Shaping a minibinder against a stress-response A/B barrel protein

A lone tryptophan marks this site on the target, a stress-response A/B barrel domain-containing protein. It belongs to a hydrophobic patch formed by helices and strands and bordered by glutamates.

The target sequence is: MIFHQLRFKFRDETTEEQKEAVLARLRRTAAVESVSFATVGRRIGDSADDGLTHGYYVAIADLAALERYMYDPVHLEGDPYIVPHFDTLVIGPDVTDDPDPDLAAKIMEVNQRKLEDYPEWAELMATVPEVRIAL

The 68-residue binder starts as: MTKEEKIKKAYEILDRFEKKAKEIKDKDPKFAAFLKVFALFVKQMGLNVLSEEKLDRRIEKYEKIEKQ

The predicted pose of the binder on its target:
Amino acid sequence: MIFHQLRFKFRDETTEEQKEAVLARLRRTAAVESVSFATVGRRIGDSADDGLTHGYYVAIADLAALERYMYDPVHLEGDPYIVPHFDTLVIGPDVTDDPDPDLAAKIMEVNQRKLEDYPEWAELMATVPEVRIAL
Amino acid sequence: MTKEEKIKKAYEILDRFEKKAKEIKDKDPKFAAFLKVFALFVKQMGLNVLSEEKLDRRIEKYEKIEKQ
Repeated sequence: MIFHQLRFKFRDETTEEQKEAVLARLRRTAAVESVSFATVGRRIGDSADDGLTHGYYVAIADLAALERYMYDPVHLEGDPYIVPHFDTLVIGPDVTDDPDPDLAAKIMEVNQRKLEDYPEWAELMATVPEVRIAL
Repeated sequence: MTKEEKIKKAYEILDRFEKKAKEIKDKDPKFAAFLKVFALFVKQMGLNVLSEEKLDRRIEKYEKIEKQ
């Protein structure tokens, strides 16, 4: 099982109606066949510490499922309607109970291949004012 | 070159990707975005997880990307 998580904050200009539309699209991405279970929504409690108000959490059975998830048309076609509304996006940490010592290297290869196959996705991610890796 | 020296070299190339992305953002925004996001996702996993053989191939690939 691979647990993938994102935490984010909407841009100030994003309306409540737009937030609900983005969350609905994120839930569609989280419901693709390659995802075992998910939750998407508001942070419980206040966000005074880091300003991150929302989370996207998906559990994915294995590396093969992760690759299908990353290349899924629902995911790729949804991101143009989601990503422009992010002010801040924090990626991970991703965690696993998979004992494969090479899992991280294999995920790195899938990530690289996706960037080579979909350069427009890299451009989209680059529009987010702040993207960082969780510590 | 030791494994540690290869890791250091690879991170130095990724740091140059980030610097180059900032420098070329106005002239070549597509390649700037690619360099920035590529470096980010490599750093997400970290280079210490790679075998020495895989590090050699990645250094070669990163050097080719840098020359584009």

All structures are computed, and the effect of each change is inferred from a predicted interface rather than measured. The binder initially lays its second helix across the patch, while its third reaches target E109 and E116. Each step modifies the incumbent, the best design so far. Residues numbered above 68 always belong to the target, and all others named here to the binder.

The first step combines K30Q and G46A. K30, in the second helix, rests against target E123, and loop residue G46 grazes M108. Following these changes, the target is predicted to be bound less well than by the incumbent. Q30 moves to P119, and A46 finds no lasting partner. Losing a positive charge beside a glutamate may contribute.

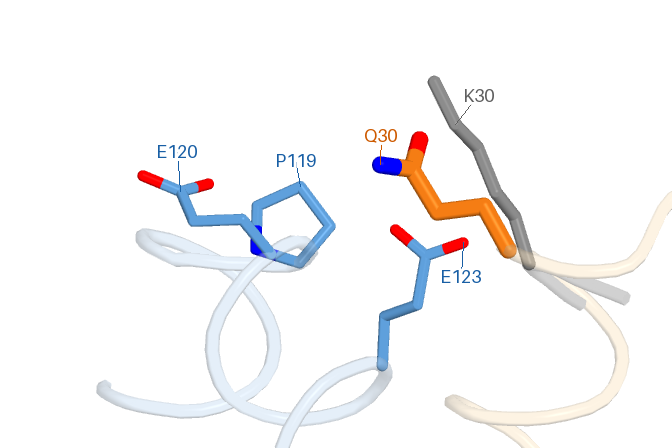
K30Q near target P119, E120 and E123, with the old side chain gray, the new one orange and target residues blue. Dashes in these pictures mark polar contacts in a single prediction; the text follows the consensus of the predictions, so the two can differ.

Next come Q44H and M45V, in the same helix, where Q44 meets target I91 and I133, and M45 meets A104, I107 and M108. According to the structural model, the pair decreases binding. H44 retains its partners, but V45 loses I107, suggesting that the short, branched valine lacks methionine's reach.

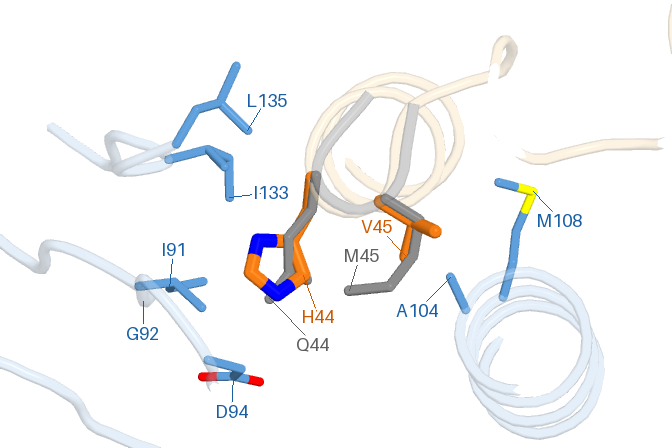
Q44H and M45V among target I91, A104, M108 and I133.

F34R and M45A replace a ring lying against target L115 and that same methionine. Of incumbent and variant, the better predicted binder is the incumbent. R34 turns to P119, and A45 only brushes M108. Both changes surrender hydrophobic packing, so either could be responsible.

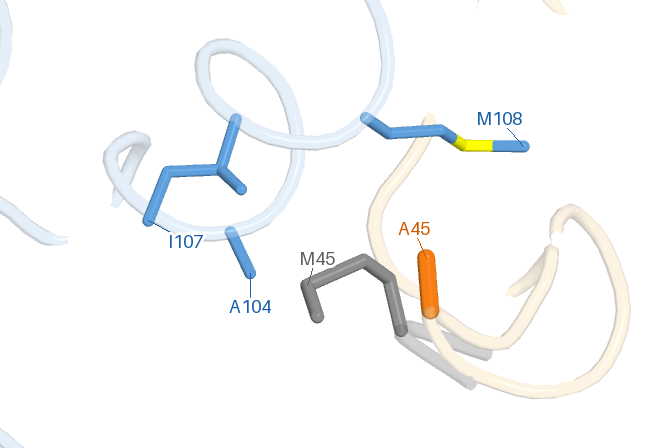
M45A beside target A104, I107 and M108.

K36Q and V49Y alter a helical lysine that skims target A126 and a loop valine resting on A104. Computationally, the variant binds unfavorably compared with the incumbent. Q36 remains marginal, while Y49 adds A105 and binder L50 loses it. The tyrosine may simply displace its neighbor.

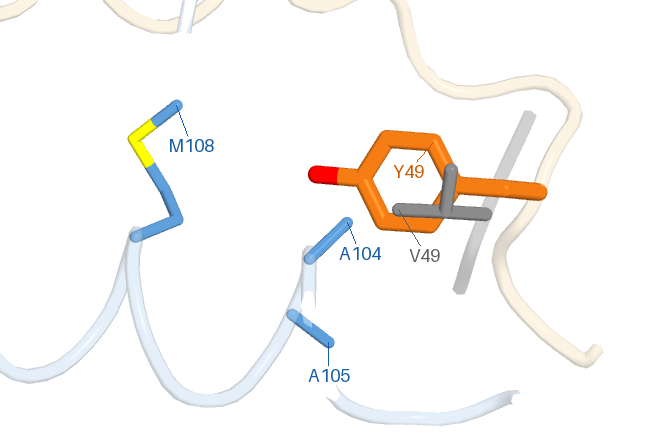
V49Y beside target A104, A105 and M108.

M45F is then paired with R58F, in the third helix, where the arginine touches target M108 and forms a salt bridge with E109. After these changes, the target is expected to be bound about as well as by the incumbent, which stays. F45 preserves methionine's contacts, and F58 scarcely reaches Q112. Binder K54 takes over the bridge to E109, perhaps compensating.

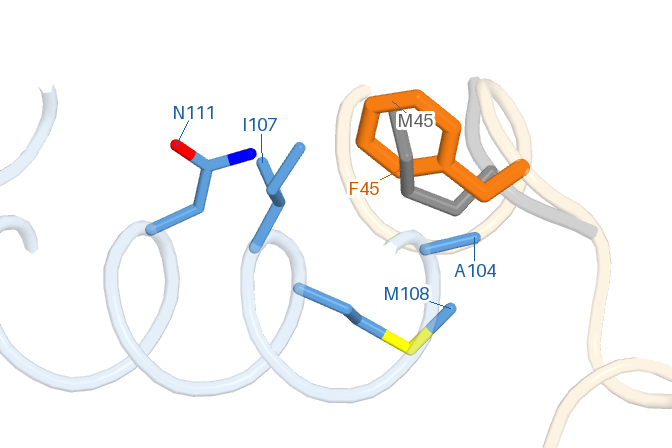
M45F among target A104, I107, M108 and N111.

L40Q changes a second-helix leucine lying on target strand residues V131 and I133. In the model, this weakens binding. Q40 keeps only I133, and the contacts of M45 with A104 and R58 with M108 lapse. A polar amide probably covers these aliphatic side chains less well.

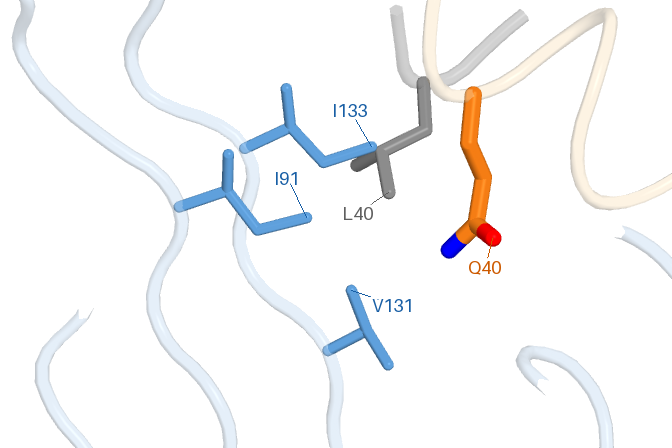
L40Q beside target I91, V131 and I133.

The next step joins L40Q to K54T, replacing a third-helix lysine in faint contact with target D102 and A105. Of the two designs, the variant is the better predicted binder, and it becomes the incumbent. The binder shifts: T54 meets E109, V37 gains M125 and A126 while leaving L115, and Q40 has no stable contact. Since L40Q alone is unfavorable, the gain appears to depend on K54T, although its effect without L40Q is untested.

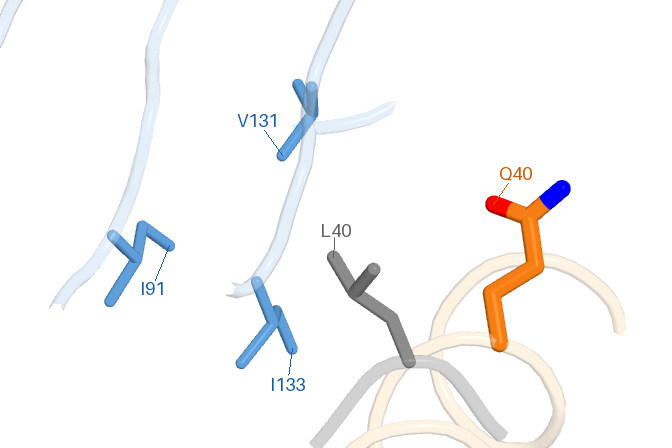
L40Q, made together with K54T, near target I91, V131 and I133.

A33G removes a second-helix methyl group that sits against target E123. The computed binding compares unfavorably with the incumbent's. G33 only grazes A122 and A126. Lost packing and glycine's tendency to loosen helices are both plausible causes.

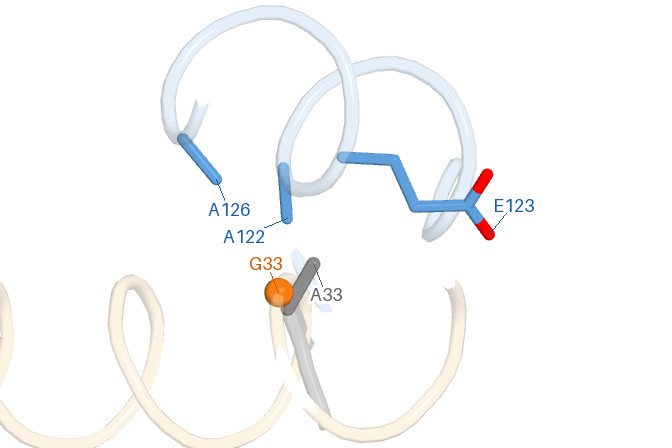
A33G near target A122, E123 and A126.

V37L and L47Y enlarge a valine nestled among target A122, M125 and A126 and a loop leucine touching M108. Following these changes, the target is predicted to be bound far less well. The binder can no longer be placed reliably, so new contacts cannot be read. Crowding at either position is possible.

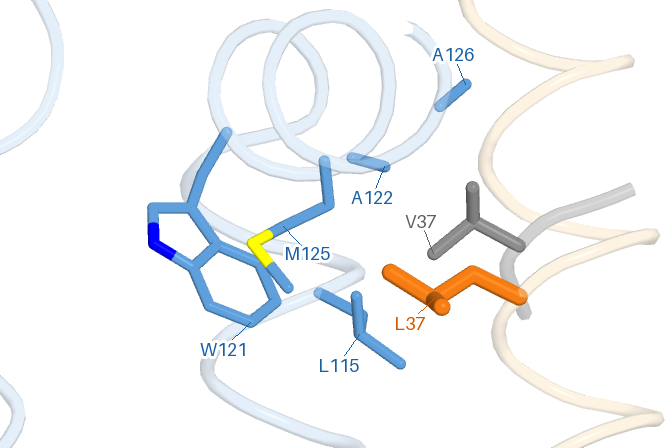
V37L with target L115, W121, A122, M125 and A126.

F41Q replaces the second-helix ring that touches the target's tryptophan, W121, along with I91, L115, M125, V131 and I133. According to the model, the change decreases binding. The binder repositions, and Q41 reaches only N111 and L115. The large nonpolar ring probably bridges the target's helices and strands in a way glutamine cannot.

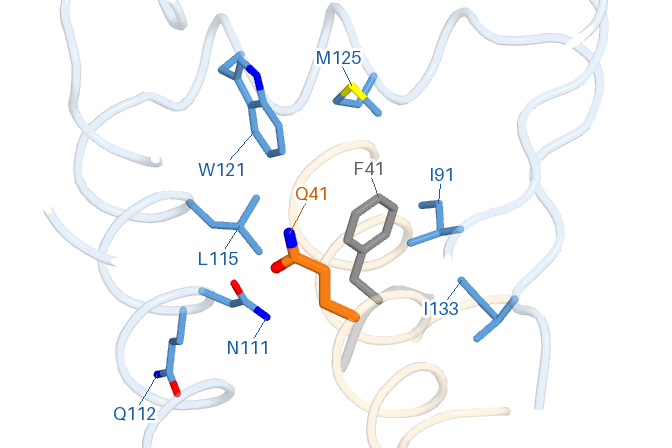
F41Q among target I91, N111, L115, W121 and I133.

Q44F and R58K follow. In the incumbent, Q44 hydrogen-bonds to the backbone of target I133, while R58 pairs with E109 and E116 and hydrogen-bonds to Q112. Between the two designs, the incumbent is by far the better predicted binder. In a shifted pose, F44 lies against I91, G92, D94 and I133, and K58 keeps only E109. The added packing may not repay the lost polar bonds.

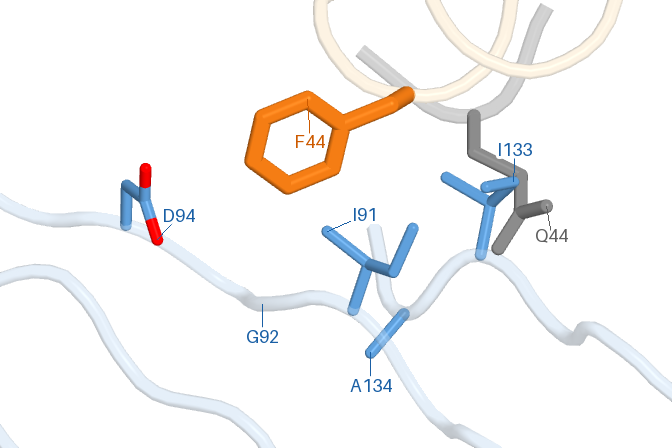
Q44F near target I91, G92, D94 and I133, with the old binder laid onto the new pose.

L47F alone changes the loop leucine that contacts target M108. Computationally, this variant binds much less favorably than the incumbent. F47 has no persistent target contact, and R58 loses its bridge to E109. These differences hardly explain so large a drop, though an aromatic ring may fit the loop poorly, which would also suit the result with L47Y.

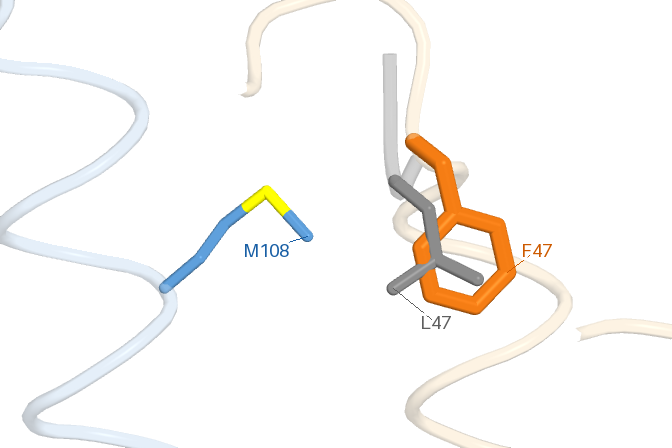
L47F near target M108.

D28N and R58D alter a loop aspartate without a regular target partner and the arginine bridging E109 and E116. With these changes, the target is expected to be bound better, and both are carried forward. N28 remains unengaged. D58 keeps the hydrogen bond to Q112 but sits near the like-charged E109, while binder K61 gains bonds to Q112 and E116. That rearrangement may offset the repulsion, but neither change can be credited alone.

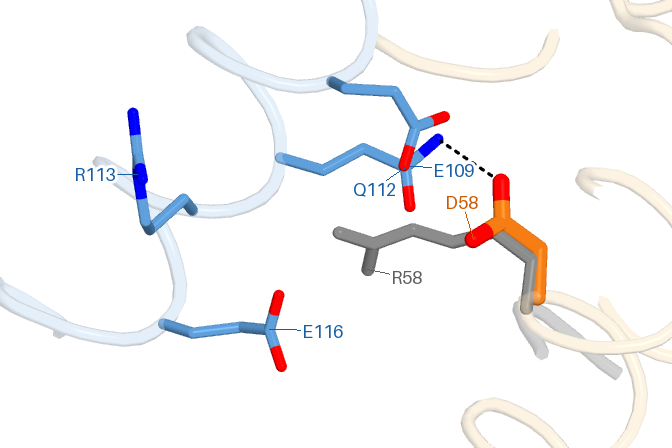
R58D among target E109, Q112, R113 and E116.

K30L and V37E replace the lysine against target E123 and the valine among A122, M125 and A126. The model predicts a large decrease in binding and yields no dependable pose. Burying a carboxylate in a nonpolar recess is a likely cost, although losing the lysine may also matter.

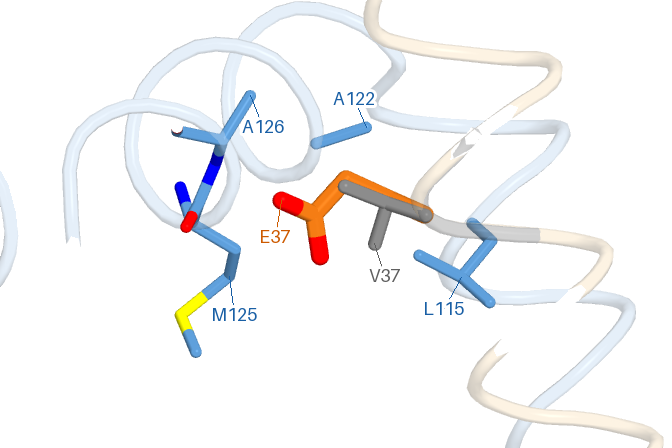
V37E near target L115, A122, M125 and A126, with the variant laid onto the earlier design's pose.

K36R replaces the lysine that just reaches target A126. Of variant and incumbent, the variant is predicted to bind better, and the change is kept. R36 rests against A126 and hydrogen-bonds to its backbone. Arginine's reach and multiple donors probably allow a bond that neither lysine nor the earlier glutamine makes.

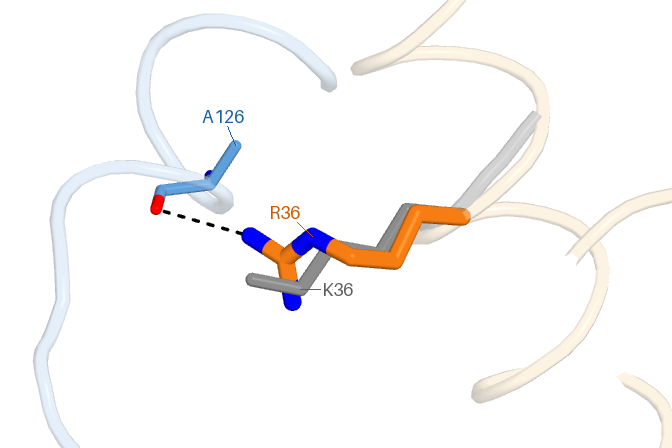
K36R beside target A126.

L50W and K61R change a loop leucine on target A105 and M108 and the third-helix lysine bonded to Q112 and E116. In the computation, the variant compares very unfavorably with the incumbent. W50 retains its partners, but R61 loses Q112, and F41, M45 and V49 lose L115, N111 and A105, respectively. The bulkier side chains may pry the surrounding interface apart.

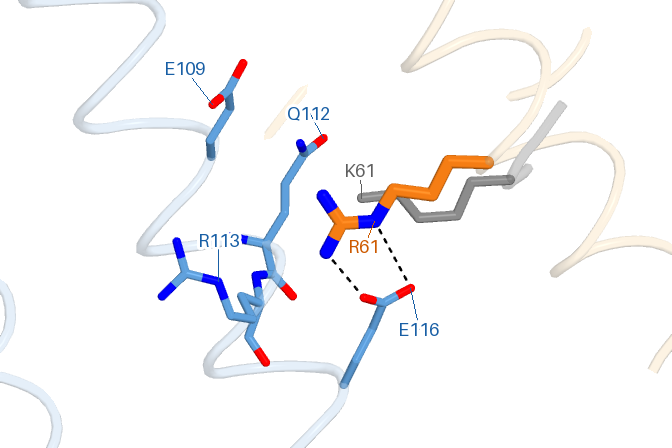
K61R near target E109, Q112, R113 and E116.

The best design overall carries D28N, K36R, L40Q, K54T and R58D. It is predicted to bind far better than the starting design, with a confidently modelled interface.

Its sequence is: MTKEEKIKKAYEILDRFEKKAKEIKDKNPKFAAFLRVFAQFVKQMGLNVLSEETLDRDIEKYEKIEKQ

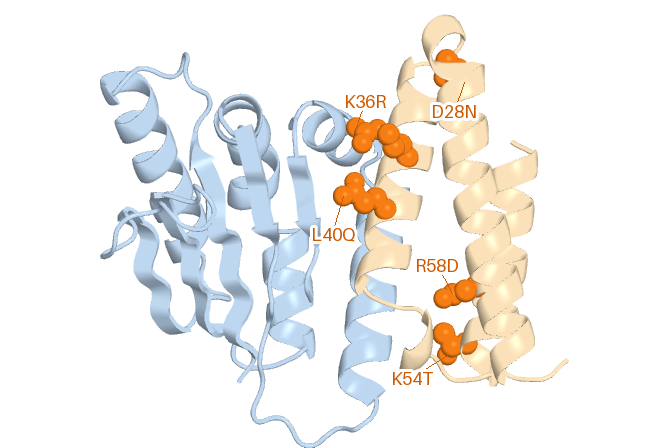
The final complex, with the target pale blue, the binder pale orange and side chains that differ from the start as orange spheres.

The predictions favor a binder helix with a nonpolar center: an aromatic F41 against target W121, F34 and F38 on L115, a compact V37 and an alanine at 33. Position 45 appears to need a long hydrophobic side chain, methionine or perhaps phenylalanine, and loop positions 47, 49 and 50 fare best as aliphatic residues.

Around this center, the predictions favor polar side chains that reach the target's backbone, as R36, Q40 and Q44 do at A126, V131 and I133 in the final model, though Q40 is favored only alongside T54. K30 stays beside target E123, and in the third helix T54 meets E109 while D58, K61 and Y62 bond to Q112, so a salt bridge from position 58 seems dispensable. The changes to avoid, several seen only in pairs, are glycine at 33, added bulk or charge at 37, a polar residue at 41, short side chains at 45, and aromatic rings at 44 or at loop positions 47, 49 and 50.